# Editing a nanobody against a Propionibacteriaceae FAD-dependent oxidoreductase

## The starting design

The starting design is a 113-residue nanobody (VHH) with no reliably predicted position on its target, an FAD-dependent oxidoreductase from Propionibacteriaceae.

Target sequence, possibly a single domain: MTSKHFEAIIIGGGQAGLATAYYLLRAGVDTLVLDDQEDAGGAWRHVWPSMTLFSTAEFSSLPGKPMPAYEGFPPSDHVIDYLADYEQRYRIPVERPVHVDRVERVDGGYRLHAGDRSWTAPHVVAATGT

Starting binder sequence: DVQLVESGGGLVQPGGSLRLSCAASESIFELNVLAWYRQGPGEQRELVAVIISESLPLYADSVKGRFTISRDNAKNMVYLLMSNLRPEDTAVYYCNRIGEIPWGQGTQVTVSS

Structure prediction before any mutation:
Amino acid sequence: MTSKHFEAIIIGGGQAGLATAYYLLRAGVDTLVLDDQEDAGGAWRHVWPSMTLFSTAEFSSLPGKPMPAYEGFPPSDHVIDYLADYEQRYRIPVERPVHVDRVERVDGGYRLHAGDRSWTAPHVVAATGT
Amino acid sequence: DVQLVESGGGLVQPGGSLRLSCAASESIFELNVLAWYRQGPGEQRELVAVIISESLPLYADSVKGRFTISRDNAKNMVYLLMSNLRPEDTAVYYCNRIGEIPWGQGTQVTVSS
């Protein structure tokens, strides 16, 4: 099997991707997240060790699950752990590592490529940031 | 980068309606997810509505059935039609591509009798 079909495919497994997946799954949309990182945590895996959120944990939550309490501003590893737990809590289907290298428009949607692997979906979300 | 500018906020009575607009400075990449967020006084910013394509809107439970998000990629516009407004809808509303920072100025919506 060289191609799999989903209703929606999200490119990126960071905060934006997981929030989008949460809402899609609640709406009953057959959803897959493709993330190019080895593990959960998104962009936070690559920030300076001293970097923290500019908000307390109680104000930094994704939908459905509050970020665990932290005294002061959360560091990157607190955020990474939270995102990993979020994936598990909501059973978000994530395929990792997958580096999507081409997206082509096809009849009825899109085809995504990562080397010899491919997927199709009528809805594709670019949640990689920058 | 594309800049997104919110407008259309104002003072409205409970039960009223407003239409918020979000203008992009240049073409919006069609795979980018556009969203409306809001932040009330002393509250965290919350996702209100998401529009993945012209045909797939998603809503937070608190606004479902009252708010309608739409996008017009040809005009570089995203809209939020808010109906049956309640005092708890009072907030600064922000438009952004989902997951993007920084935030714009937002547009203030105040619902009071």

All structures and outcomes come from comparing computed complexes, and none is measured. Numbering is sequential along each chain and follows no antibody scheme. Every edit is to the binder, and each design is built on and compared with the best so far, called the reference.

## V33I + L56Q

In the V33I + L56Q design, predicted binding is weaker than in the reference. The edits enlarge a CDR1 side chain and make a CDR2 leucine polar. Neither binder is placed reliably, so contacts cannot explain the loss.

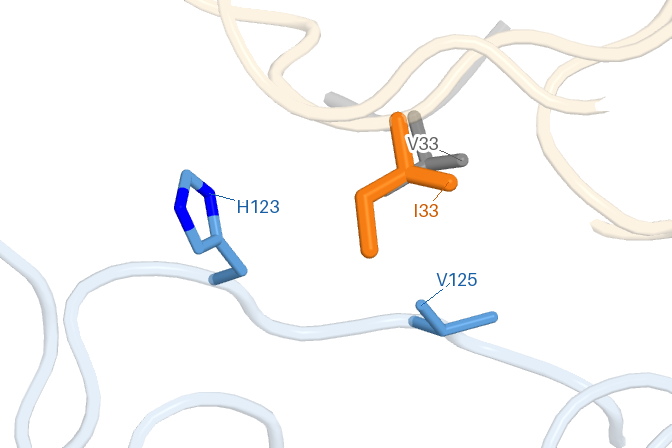
V33I near target H123 and V125, with the old binder overlaid on the new pose (old side chain gray, new orange, target residues blue). Each close-up shows one of several predicted models, with close polar atoms joined by dashes; the discussion ignores those that don't recur across predictions.

## S53K + E100Q

S53K + E100Q is expected to weaken the complex. Adding a lysine to CDR2 and neutralizing a CDR3 glutamate both make the binder more positive, but the pose stays uncertain and their effects cannot be separated.

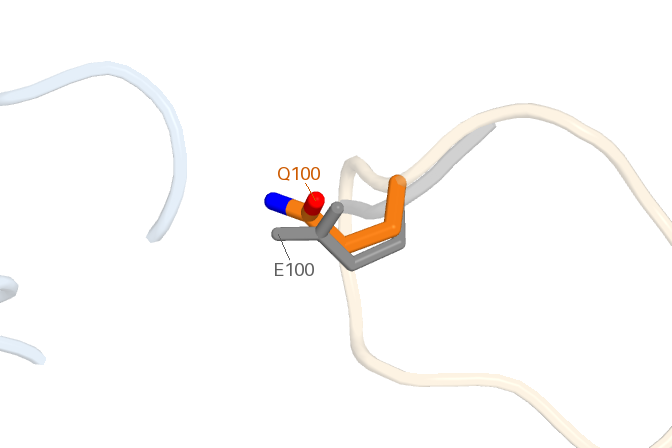
E100Q, with the old binder overlaid on the new pose and no target residue close enough to draw.

## I52L + E100L

The predicted outcome of I52L + E100L is no real change in binding, so the reference stays. CDR2 position 52 keeps its size with different branching, while CDR3 trades a charge for a hydrophobic group. The pose is unresolved, and the edits may be neutral or may cancel.

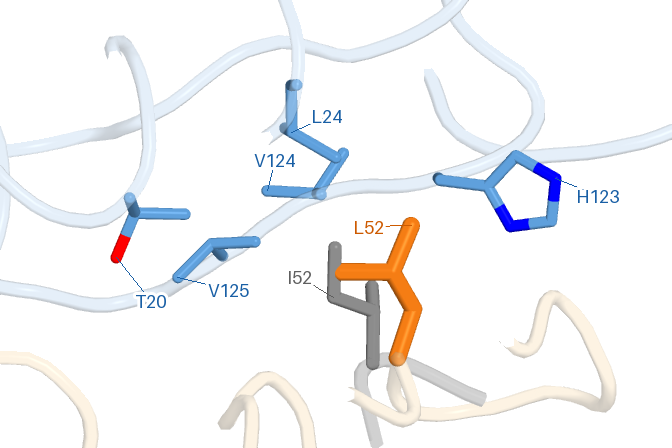
I52L with target T20, L24, H123, V124 and V125.

## S53L + I98R

Predicted affinity decreases following S53L + I98R. CDR2 loses a small hydrogen-bonding side chain, and a hydrophobic CDR3 residue becomes long and positive. Either could be costly, and no dependable pose distinguishes them.

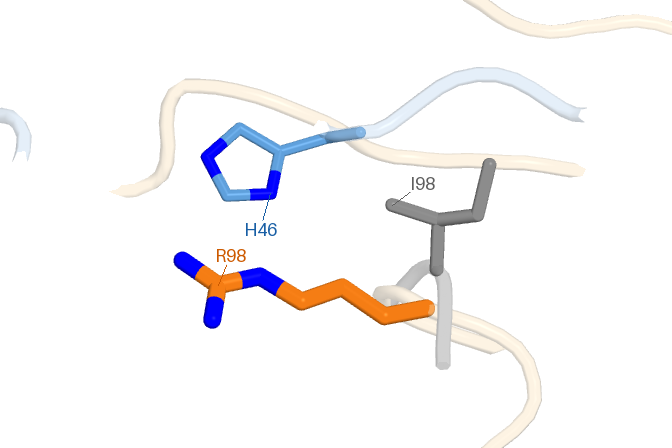
I98R near target H46, with the old binder overlaid on the new pose.

## E30H + N32I

The E30H + N32I change seems to hurt predicted binding. CDR1 loses a negative charge and exchanges a polar amide for a branched hydrocarbon. Its contacts remain too uncertain to suggest a cause.

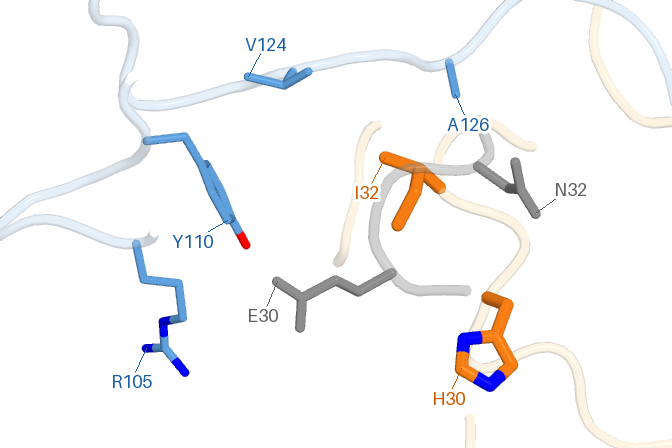
E30H + N32I with target R105, Y110, V124 and A126.

## L31S + L58T

With L31S + L58T, modelled binding is compromised. Leucines in CDR1 and CDR2 become smaller, hydroxyl-bearing residues. Lost hydrophobic surface is a plausible reason, although neither binder has a settled pose.

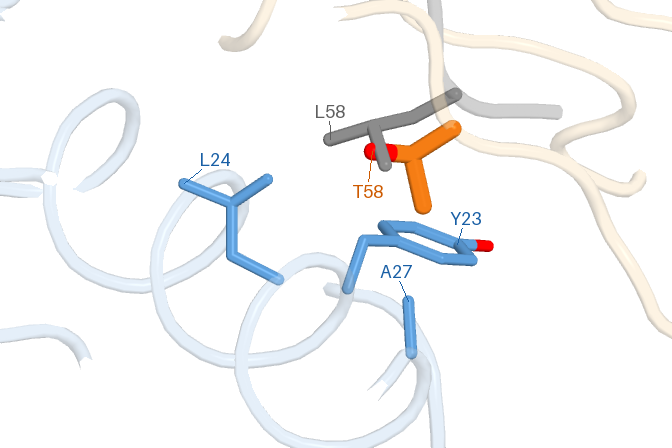
L58T with target Y23, L24 and A27.

## I98E

In the I98E design, predicted binding is weaker than in the reference. Designs with either charge at this CDR3 position have now lost ground. That suggests a preference for a nonpolar side chain, though reliable contacts are lacking.

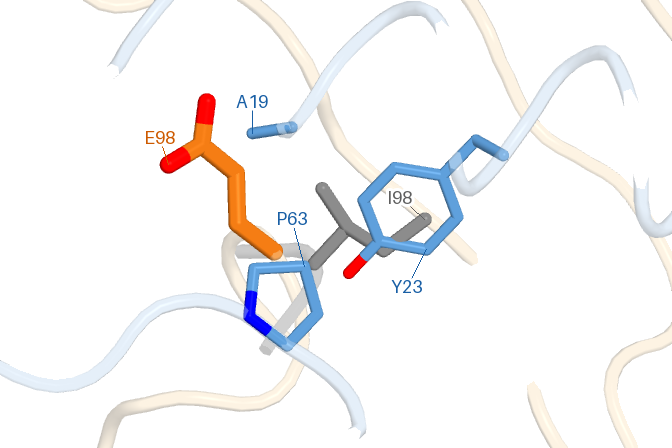
I98E with target A19, Y23 and P63, the old binder overlaid on the new pose.

## L58S

L58S is expected to weaken the complex. The pose is again uncertain, but this edit isolates CDR2 position 58. Together with the threonine design, it suggests that a small polar residue replaces leucine poorly here.

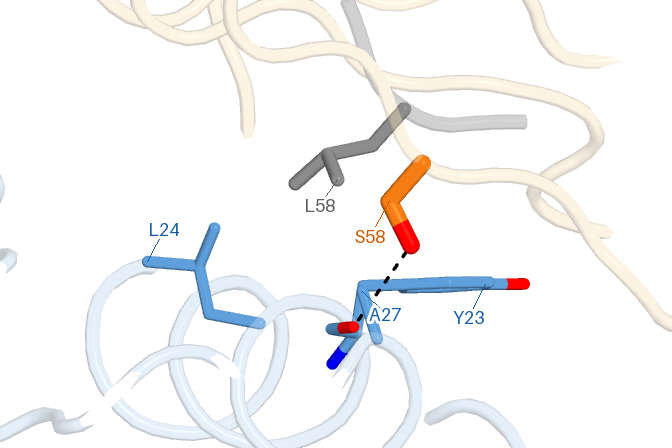
L58S with target Y23, L24 and A27.

## I52Y

The predicted outcome of I52Y is a loss of binding. Tyrosine brings a bulky ring and a hydroxyl into CDR2. Space may be limited, an inference from chemistry that no reliable pose backs up.

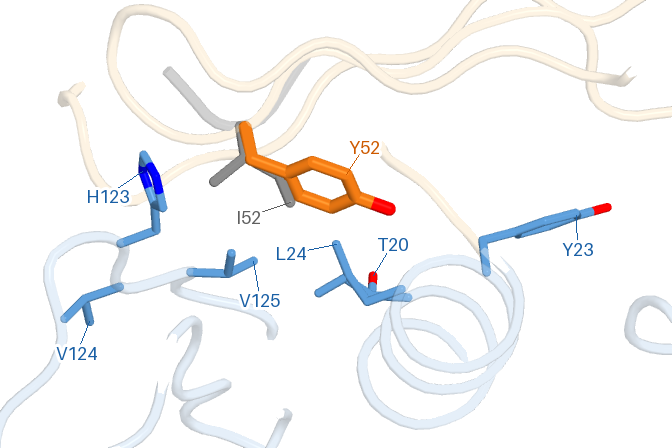
I52Y with target T20, Y23, L24 and H123 to V125.

## L31A + N32W

Computed affinity decreases following L31A + N32W. One CDR1 side chain shrinks to a methyl group while its neighbor becomes a large indole. Uncertain placement leaves the cause open, and the starting design remains the reference.

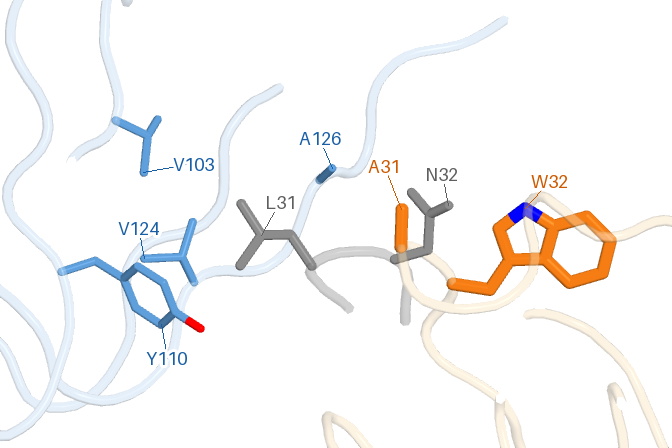
L31A + N32W with target V103, Y110, V124 and A126.

## I52V

The I52V change seems to help predicted binding, and it is carried forward. The previously unplaced binder now adopts a defined pose, with V52 against H123 on a target strand. Valine keeps isoleucine's branching with one carbon fewer. Since tyrosine fares worse and the leucine design no better, a compact side chain may let CDR2 sit closer.

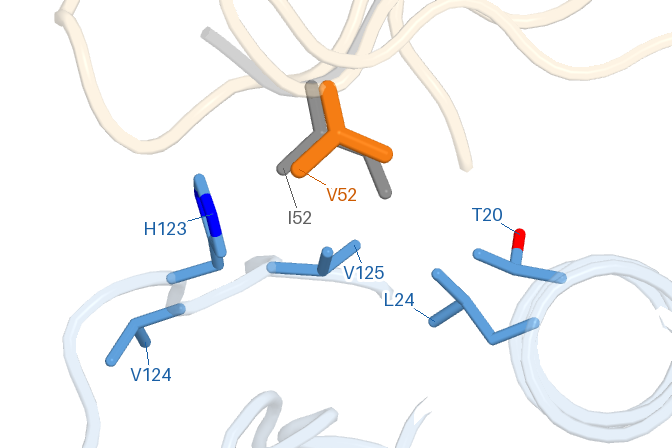
I52V with target T20, L24, H123, V124 and V125.

## L31Y

With L31Y, modelled binding is compromised. In the reference, CDR1 residue L31 nestles against target V103, Y110 and V124, and its backbone hydrogen-bonds to that of target A126. With tyrosine the pose becomes uncertain, perhaps because its size or hydroxyl suits this largely nonpolar patch poorly.

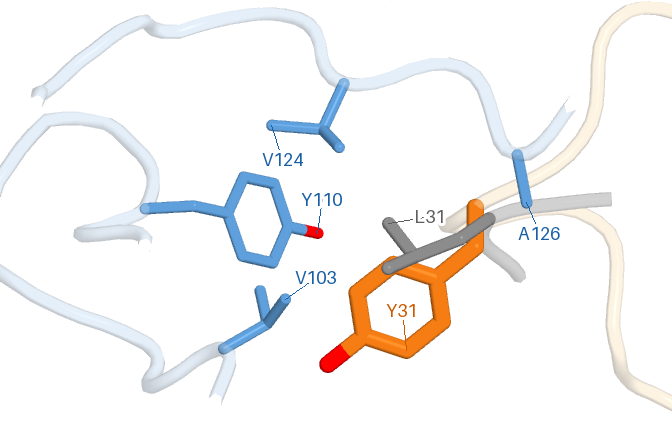
L31Y with target V103, Y110, V124 and A126.

## L31W + L56Y

In the L31W + L56Y design, predicted binding is far weaker than in the reference. Large aromatics replace two contacting leucines, L31 on the target's strand patch and CDR2 residue L56 against target H123, and the defined pose is lost. Crowding is plausible at either site.

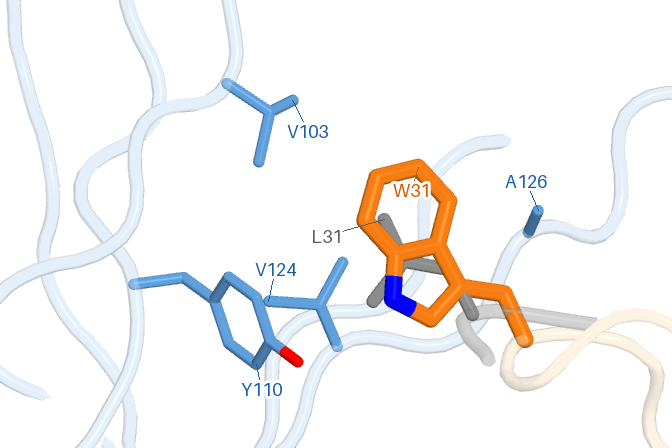
L31W with target V103, Y110, V124 and A126.

## L31F

L31F is expected to strengthen the complex, and it joins I52V in the reference. F31 keeps leucine's contacts and backbone hydrogen bond while also resting against target V125 and A126. The pose shifts, bringing binder F29 onto target A126 and binder I98 onto target helix residues A19 and Y23. A ring evidently fits, which points to the hydroxyl as tyrosine's liability: burying one without a hydrogen-bond partner is costly.

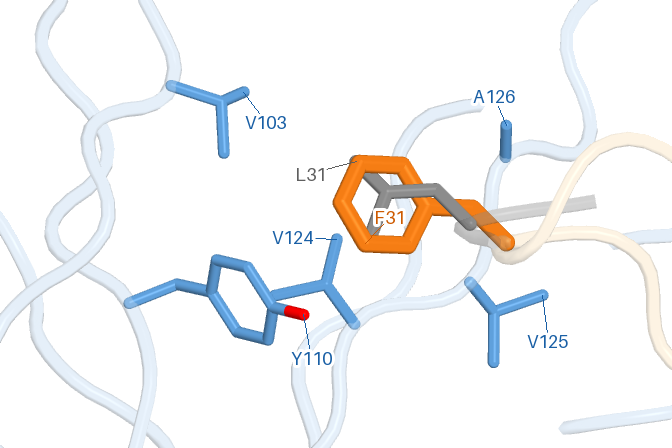
L31F with target V103, Y110, V124, V125 and A126.

## N32D

The predicted outcome of N32D is a loss of binding. CDR1 residue N32 only grazes target A126, whereas D32 makes no lasting contact, and binder F29 loses its contact with that alanine. The side chains are similar in size, so the new charge may unsettle the loop.

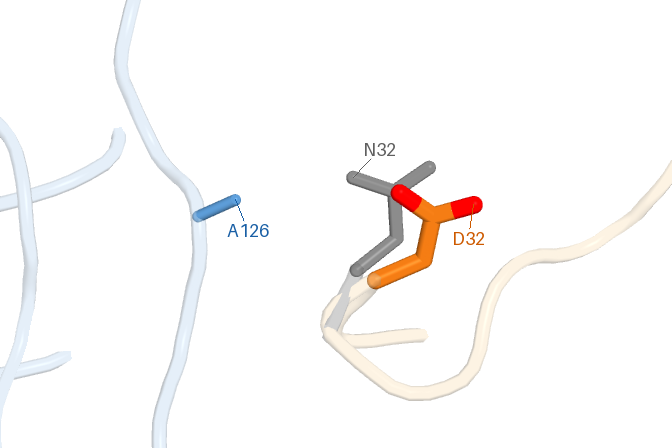
N32D with target A126.

## S53D + L58I

Predicted affinity increases following S53D + L58I, and both CDR2 edits are kept. D53 retains serine's hydrogen bond to target H123 and adds close packing, consistent with a carboxylate being a good partner for histidine. I58 stays against target L24 and A27 but gives up Y23. Elsewhere, binder F29 loses target A126 and binder F31 loses target V103. These mixed changes do not fully explain the gain, and neither edit can be credited alone.

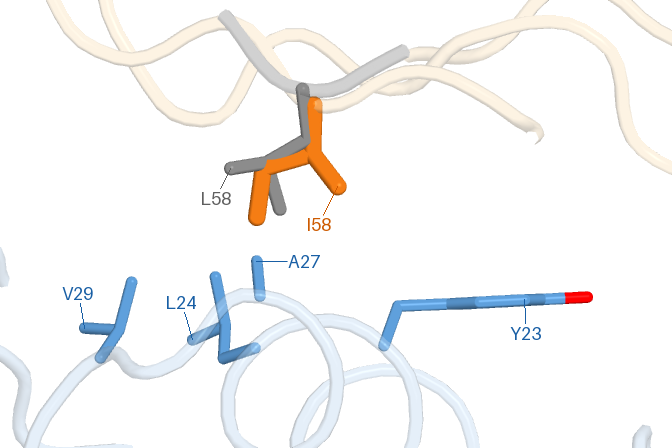
L58I with target Y23, L24, A27 and V29.

## F31Y + I98L

With F31Y + I98L, modelled binding is severely compromised. In the reference, F31 lies against target Y110 and V124 to A126, and I98 meets target Y23. The edited binder can no longer be placed reliably. This agrees with the earlier tyrosine result, although altered branching at position 98 may contribute.

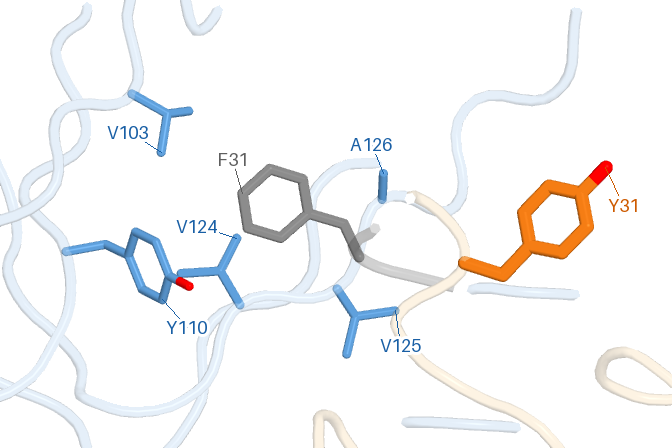
F31Y with target V103, Y110 and V124 to A126, the variant overlaid on the earlier design's pose.

## P57K + G99I

The P57K + G99I change seems to help predicted binding, and both edits are kept. In CDR3, G99 only brushes target A16, whereas I99 settles against target A16, A19 and L62, nonpolar partners well suited to isoleucine. Neither proline nor lysine at CDR2 position 57 makes a persistent contact. The new packing is the likelier explanation, but removing proline could also affect the loop.

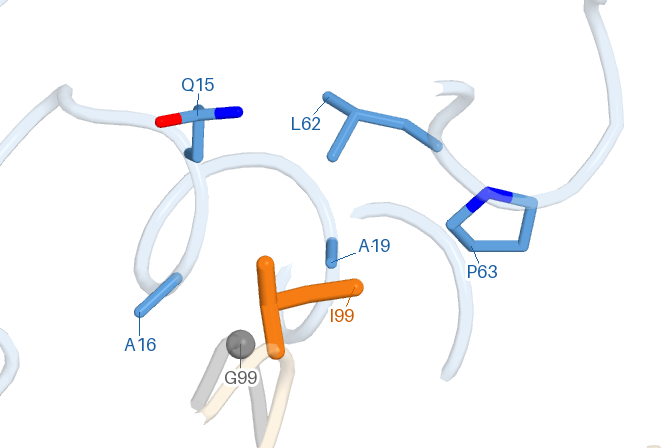
G99I with target Q15, A16, A19, L62 and P63.

## The final design

The best design carries L31F + I52V + S53D + P57K + L58I + G99I. Its predicted binding is far better than the starting design's, with moderate confidence in the modelled interface.

Final binder sequence: DVQLVESGGGLVQPGGSLRLSCAASESIFEFNVLAWYRQGPGEQRELVAVIVDESLKIYADSVKGRFTISRDNAKNMVYLLMSNLRPEDTAVYYCNRIIEIPWGQGTQVTVSS

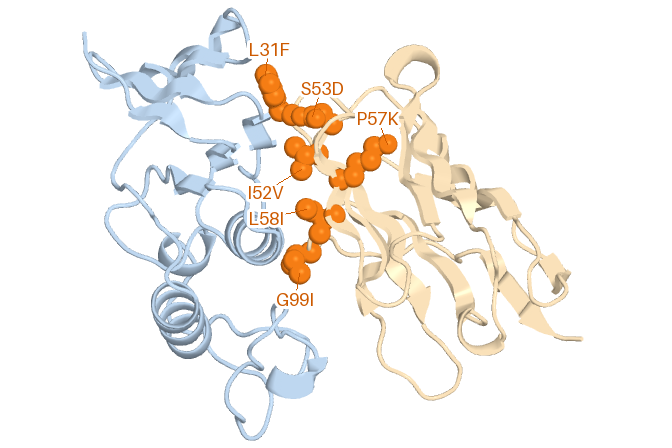
The final complex, with the target pale blue, the binder pale orange and side chains that differ from the start as orange spheres.

## What this target wants from a binder

The predictions favor a mostly hydrophobic surface spanning the target's strands and helix. On the strands, binder position 31 does best with phenylalanine, which meets target Y110, V124 and A126 and keeps a backbone hydrogen bond to A126. Binder V33 covers target V125, D53 supplies a hydrogen bond to target H123, and position 52 favors compact valine.

Aliphatic side chains carry the helical side. Binder L56 contacts target L24, V29 and H123, and binder I58 contacts target L24 and A27. Framework L47 and CDR3 I98 share target Y23, with I98 also reaching A19, while binder I99 extends to target A16, A19 and L62.

Single edits argue against tyrosine at binder positions 31 and 52, acidic residues at 32 and 98, and serine at 58. Paired edits also suggest, less firmly, avoiding very small residues or tryptophan at 31, polar replacements for L56, and arginine at 98.